Q: What chemical problem does this site on the gammaproteobacterial ATP-dependent helicase HrpB pose for a nanobody?

A: It combines a strand whose backbone offers hydrogen bonds, a patch of nonpolar side chains, and helical glutamates. A binder has to satisfy the polar groups it buries while covering the greasy ones. Every structure and outcome here is computed, and none comes from a binding measurement.

Q: These are the sequences, each numbered sequentially rather than by an antibody scheme.

Target: MDVAACLAGLLPPGGAARLDREAPATLVVPSGRALSLDYRQGPAPVLAVKLQEMFGCAETPKVAAGRVPVLLQLLSPAGRPLQVTADLASFWSEGYDGVRREQRGRYPKHPWPADPRSATATAATRRRR

Starting nanobody: QVQLQESGGGLVQAGDSLRLSCAASGRISSNYAMGWFRQAPGKEREFVAASSRKTYYADSVKGRFTISRNNAKNTVYLQMNSLKPEDTAVYYCVAGNVSDFYSSKYPKFYDYWGQGTQVTVSS

Modelled complex:
Amino acid sequence: MDVAACLAGLLPPGGAARLDREAPATLVVPSGRALSLDYRQGPAPVLAVKLQEMFGCAETPKVAAGRVPVLLQLLSPAGRPLQVTADLASFWSEGYDGVRREQRGRYPKHPWPADPRSATATAATRRRR
Amino acid sequence: QVQLQESGGGLVQAGDSLRLSCAASGRISSNYAMGWFRQAPGKEREFVAASSRKTYYADSVKGRFTISRNNAKNTVYLQMNSLKPEDTAVYYCVAGNVSDFYSSKYPKFYDYWGQGTQVTVSS
């Protein structure tokens, strides 16, 4: 069921555009993919996204005109939860190295850059050279 | 498979202190936080505190409760000072891959839950 379309039918003129800006159905991530936001999990929307698709993104995405952070459920290449964070900058600086050490041996064909803030986001495996 | 077992609950008077302990069996990921939720009768579970790389506290307990961790014993503690009747609840030990104050408040992100220990604070 498309909740946004249903709610838009009940709004005054211009309300549908405001609703979409305040609570978007999708978010374009640094890899270029548009992924669904899940508003049903609690007060903040949840974005399940592979960690590698967030490389190069220094700050936590937000909705509601920058007032509400998106809760990132960062996933392994196989889609298993690695870490949940609303503070992506802190995760890069303090958490990523631990995740990298635990996971890169299990996923050697996927990118695990030492500096994720300056790396290129991708949905694909790491290319061989 | 991880099992969490709480201890240290009981009946105390307002103003007293209690220390809860929670021991984990099995291996917990290095990225997992350990923490505490509580549930008073007729109310929903509420976040109390979590320990990951940093410690996080609900506003209602900040300054009175202190979470600490002994990694060698795989154990988390909750020191509860200046207890109030409003702190009466079943206290649950939790563990999950949350990493900040905002994510720590979501019960669904905790994979492991203890059976709970009753804390009762009489006036």
């Amino acid at each position: 069921m498309d909740v946004a379309a249903c709610l838009a039918g009940l709004l005054p003129p211009g309300g549908a555009a405001r609703l979409d800006r305040e609570a978007p159905a999708t978010l374009v991530v640094p890899s270029g993919r548009a992924l669904s936001l899940d508003y049903r999990q609690g007060p903040a929307p949840v974005l399940a996204v592979k960690l590698q698709e967030m490389f190069g993104c220094a700050e936590t995405p937000k909705v509601a005109a920058g007032r509400v952070p998106v809760l990132l459920q960062l996933l392994s290449p196989a889609g298993r939860p690695l870490q949940v964070t609303a503070d992506l900058a802190s995760f890069w600086s303090e958490g990523y190295d631990g995740v990298r050490r635990e996971q890169r041996g299990r996923y050697p064909k996927h990118p695990w850059p030492a500096d994720p803030r300056s790396a290129t986001a991708t949905a694909a495996t790491r290319r061989r050279r | 498979q991880v099992q969490l077992q709480e201890s240290g609950g009981g009946l105390v008077q307002a103003g007293d202190s209690l220390r809860l302990s929670c021991a984990a069996s099995g291996r917990i990921s290095s990225n997992y936080a350990m923490g505490w939720f509580r549930q008073a009768p007729g109310k929903e579970r509420e976040f109390v505190a979590a320990s990951s790389r940093k410690t996080y506290y609900a506003d209602s307990v900040k300054g009175r409760f202190t979470i600490s961790r002994n990694n060698a014993k795989n154990t988390v503690y909750l020191q509860m000072n200046s207890l109030k009747p409003e702190d009466t609840a079943v206290y649950y030990c939790v563990a999950g891959n949350v990493s900040d104050f905002y994510s720590s408040k979501y019960p669904k992100f905790y994979d492991y839950w203890g059976q709970g220990t009753q804390v009762t604070v009489s006036s």

Each trial modifies the incumbent, the best nanobody so far. What does D100N in CDR3 do?

A: It is predicted to weaken binding greatly. D100 hydrogen-bonds to target T85 and the backbone of A86 and D87, whereas the variant has no reliable pose. Asparagine is similar in size, so the carboxylate's charge and paired acceptor oxygens probably matter.

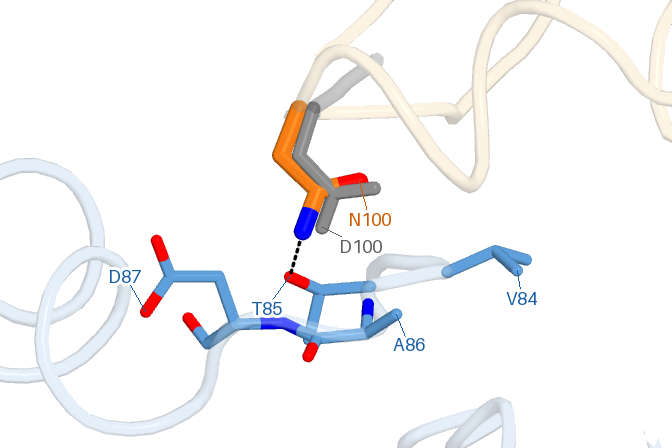
D100N beside target V84, T85, A86 and D87, with the old side chain gray, the new one orange and target residues blue. Only one of the repeated predictions is pictured each time, with dashes for its possible hydrogen bonds; the description keeps to bonds found in a majority of the models.

Q: What about S30G in CDR1 with D100V and F109W in CDR3?

A: The combination ranks far lower and yields no trustworthy pose. It removes the serine hydroxyl bonded to target E102 and the D100 carboxylate, and enlarges a ring resting on target V46 and V84. Losing D100 could suffice, but the effects are not separated.

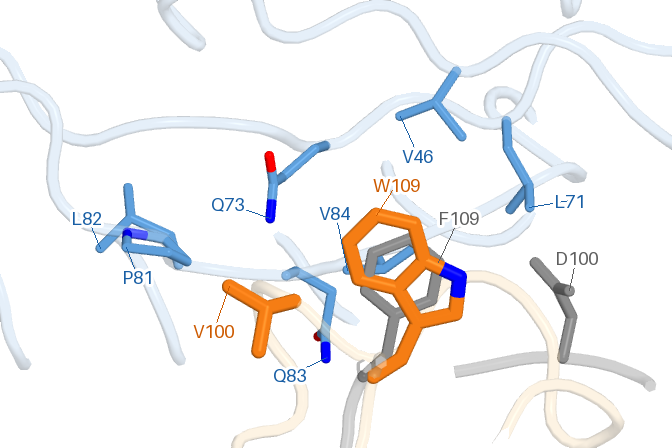
D100V and F109W, overlaid on the earlier design's pose, near target V46, L71 and V84.

Q: And K54T in CDR2 with S99Q and Y102F in CDR3?

A: Together they are expected to reduce affinity sharply. In the incumbent, K54 grazes target E94, S99 bonds to the V84 backbone, and Y102 lies against P69 and A86. The variant's placement is too uncertain to show which substitution is responsible.

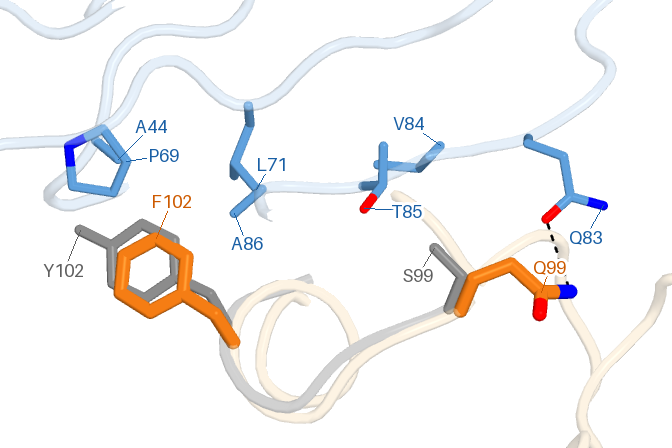
Y102F and S99Q with target P69, Q83, V84 and A86.

Q: How does N97P in CDR3 fare?

A: It is computed to be favorable and becomes the incumbent. Proline keeps the backbone hydrogen bonds to target Q83 and V84, though contact with L82 goes. Its ring may hold the loop in a shape suited to the strand.

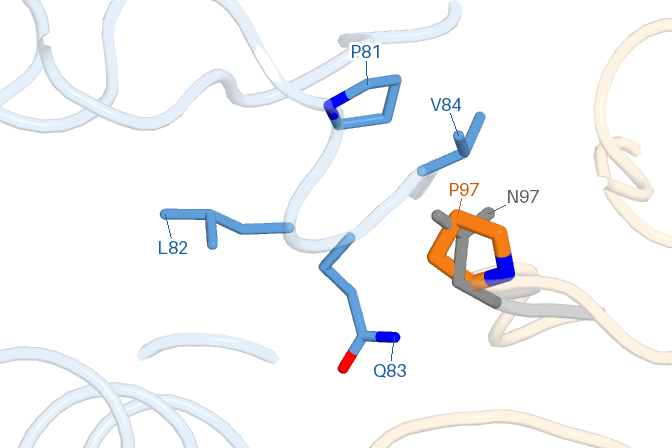
N97P alongside target P81 through V84.

Q: What follows from R53I in CDR2?

A: It ranks lower. Isoleucine still touches target E94 but cannot form arginine's salt bridge, the likely cost. Elsewhere, nanobody N31 loses its hydrogen bond to target E102, while K108 gains one to Q41.

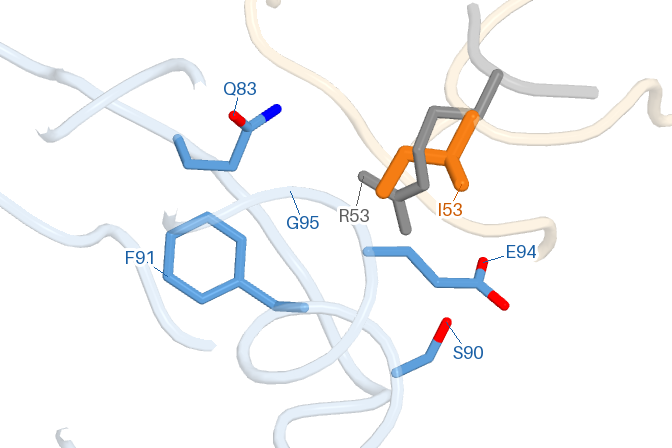
R53I near target E94 and G95.

Q: And S99L?

A: Predicted binding is essentially unchanged, so serine stays. Leucine keeps the main-chain pairing with target V84 and adds contact with T85 and F91, but gives up the hydroxyl's bond to V84. The gain and loss may cancel.

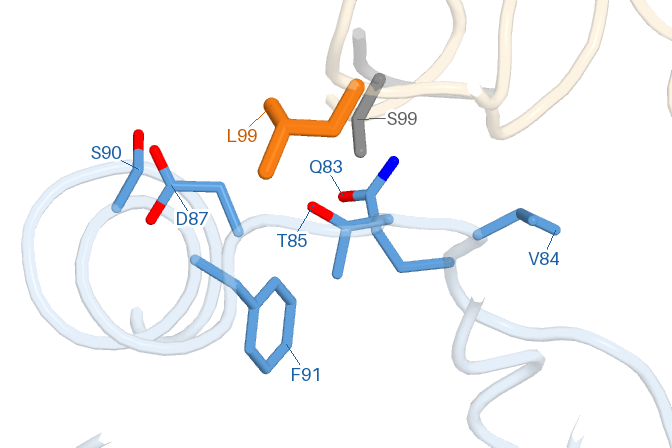
S99L among target Q83, V84, T85 and F91.

Q: What does P97K do?

A: It is computed to be strongly unfavorable. Lysine retains the backbone bonds, contacts target L82 and bonds to the P81 backbone. However, nanobody S29 and S30 lose hydrogen bonds to target E102, and N31 leaves target V99, suggesting that this long, flexible side chain unsettles CDR1.

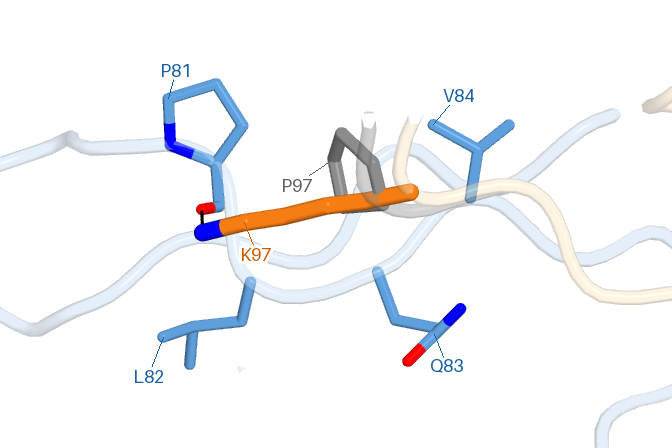
P97K beside target P81 through V84.

Q: How do V98L, Y102W and P107A in CDR3 fare together?

A: They are expected to enhance affinity, and all three carry forward. L98 pairs with the target V84 backbone, where valine only brushed the strand. W102 gives up tyrosine's contact with A86, and A107 just reaches Q41. Nanobody K54 gains a salt bridge to target E94, while CDR1 loses some contacts. The interface seems to resettle, and no single substitution can take the credit.

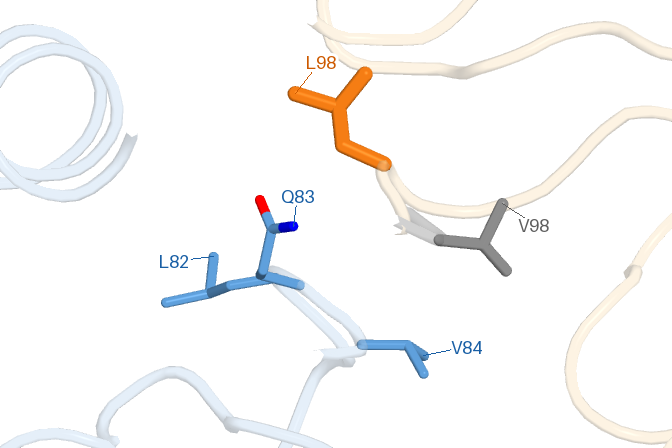
V98L next to target L82, Q83 and V84.

Q: What about L98F, F101G and Y106L, all in CDR3?

A: This variant ranks much lower. F98 keeps the strand pairing, but G101 abandons target L71 and A86. Y106 covers target Q41, G42, A44, V46 and L71 and bonds to the A44 backbone, whereas leucine hardly reaches Q41. The K54 salt bridge also disappears. Stripping two rings from the nonpolar patch is a plausible cause, though neither loss is isolated.

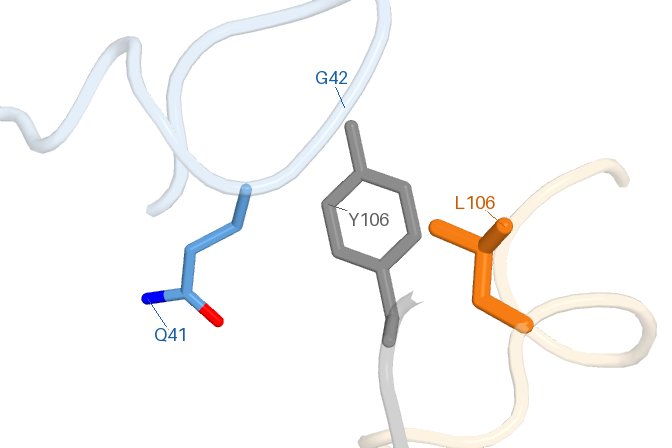
Y106L near target Q41 and G42, with the old binder overlaid on the new pose.

Q: And L98P alone?

A: The substitution is predicted to strengthen binding and joins the incumbent. P98 keeps the pairing with target V84 and adds a backbone bond to Q83, while nanobody K108 gains one to Q41. Adjacent prolines may preorganize the loop.

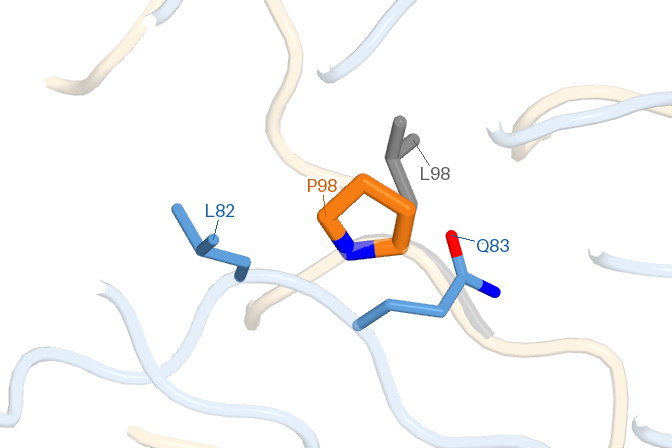
L98P beside target L82 and Q83.

Q: What does K108R in CDR3 change?

A: It ranks about level, and lysine stays. Arginine preserves the contacts with target Q41 and forms a salt bridge to D38, but also approaches positively charged R40, which may offset the attraction.

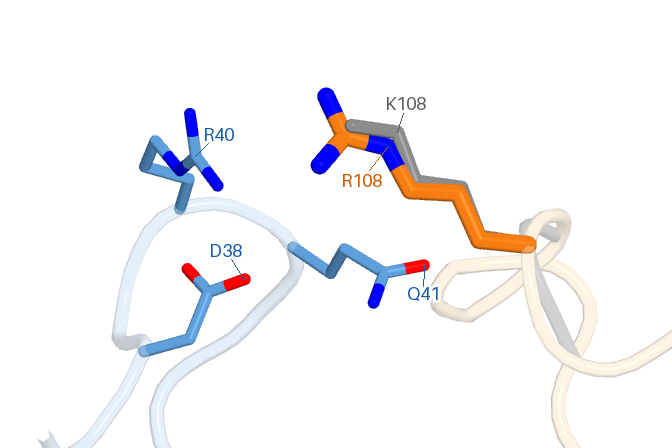
K108R with target D38, R40 and Q41.

Q: How does S99A fare?

A: Affinity is expected to be greatly reduced. Alanine touches target V84 just as serine does, and the only loss is nanobody K108's backbone bond to Q41. The contacts do not explain so large an effect, especially as leucine is tolerated here in an earlier incumbent.

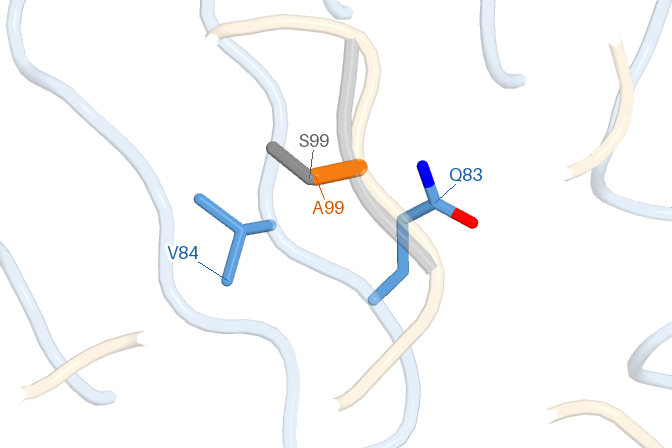
S99A next to target Q83 and V84.

Q: And K108Q?

A: It is computed to be neutral and is not adopted. Glutamine still rests against target Q41, without the backbone bond. Neither that bond nor the positive charge appears essential.

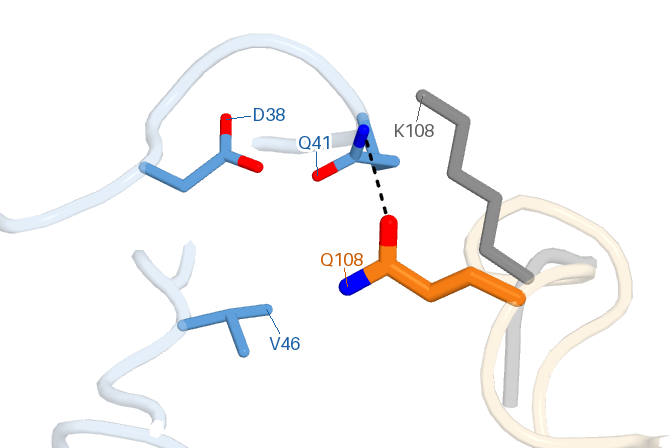
K108Q near target D38, Q41 and V46.

Q: What comes of F101Y?

A: The ranking barely moves, so phenylalanine remains. Both rings lie against target L71 and A86, and the added hydroxyl finds no target partner.

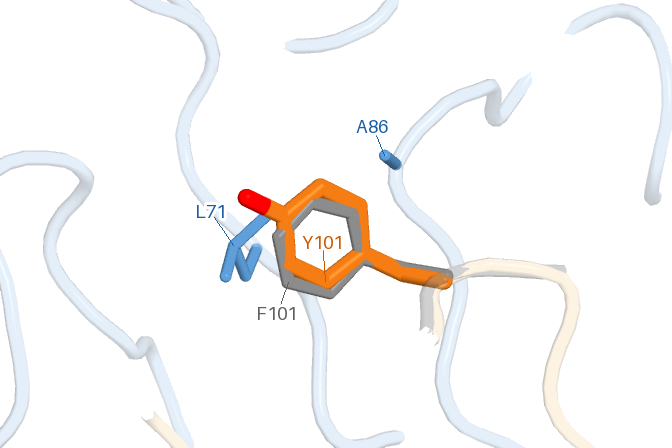
F101Y against target L71 and A86.

Q: What about P98Q, Y106Q and F109M together?

A: Binding is predicted to weaken severely, with no dependable pose. P98 pairs with the target strand, Y106 spans the Q41 loop and nearby patch, and F109 covers V46, L71 and V84. Flexible replacements may sacrifice both loop shape and nonpolar coverage, but their shares are unknown.

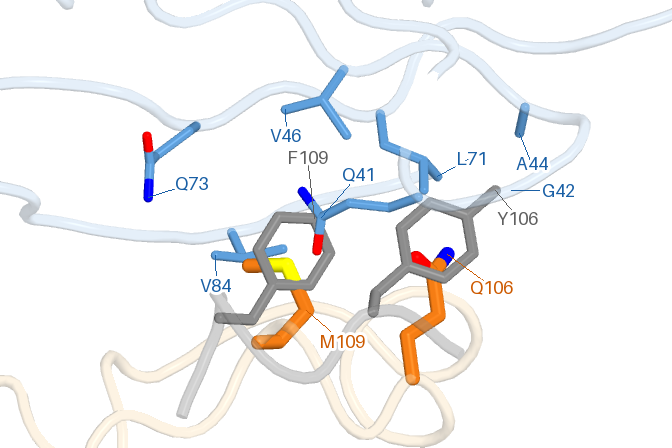
Y106Q and F109M, overlaid on the earlier design's pose, near target Q41, A44, V46, L71 and V84.

Q: And N31Y in CDR1?

A: Expected affinity stays about the same, and asparagine is kept. Tyrosine still contacts target E102 but hydrogen-bonds to Q103 instead, apparently an even exchange.

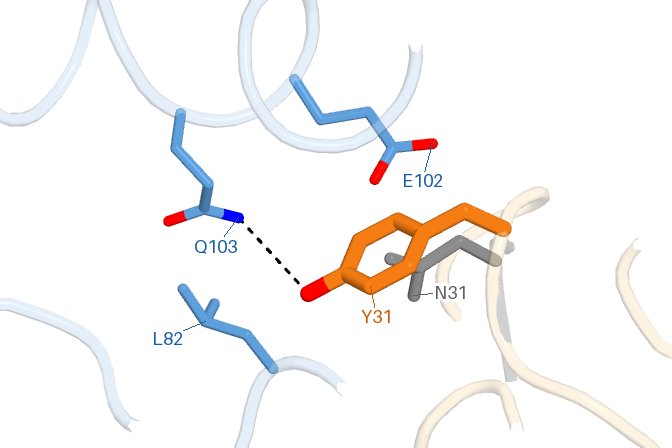
N31Y with target L82, E102 and Q103.

Q: Which design is best overall?

A: The one carrying N97P, V98P, Y102W and P107A. It ranks far higher than the start, and its interface is predicted with confidence.

Final nanobody: QVQLQESGGGLVQAGDSLRLSCAASGRISSNYAMGWFRQAPGKEREFVAASSRKTYYADSVKGRFTISRNNAKNTVYLQMNSLKPEDTAVYYCVAGPPSDFWSSKYAKFYDYWGQGTQVTVSS

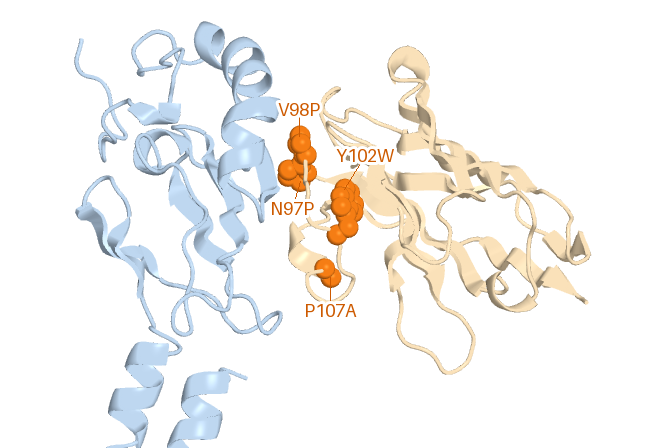
The final complex, with the target pale blue, the nanobody pale orange and side chains differing from the start as orange spheres.

Q: What does this target want from a binder?

A: The predictions favor a CDR3 that pairs with the target strand at Q83 and V84, with prolines at nanobody positions 97 and 98 and aspartate at 100 bonding to target T85 and the A86 backbone. They also favor aromatic rings at 101, 106 and 109 over the patch of target V46, L71 and V84, although evidence for needing these rings comes from combined substitutions. In CDR2, R53 and K54 suit the surface around target Q83 and E94, with K54 supplying the final salt bridge.

Nanobody positions 31 and 108 tolerate the alternatives tried, and 101 accepts tyrosine. The predictions argue against asparagine at 100, lysine at 97, alanine at 99, isoleucine at 53, and removing aromatic rings from the nonpolar patch.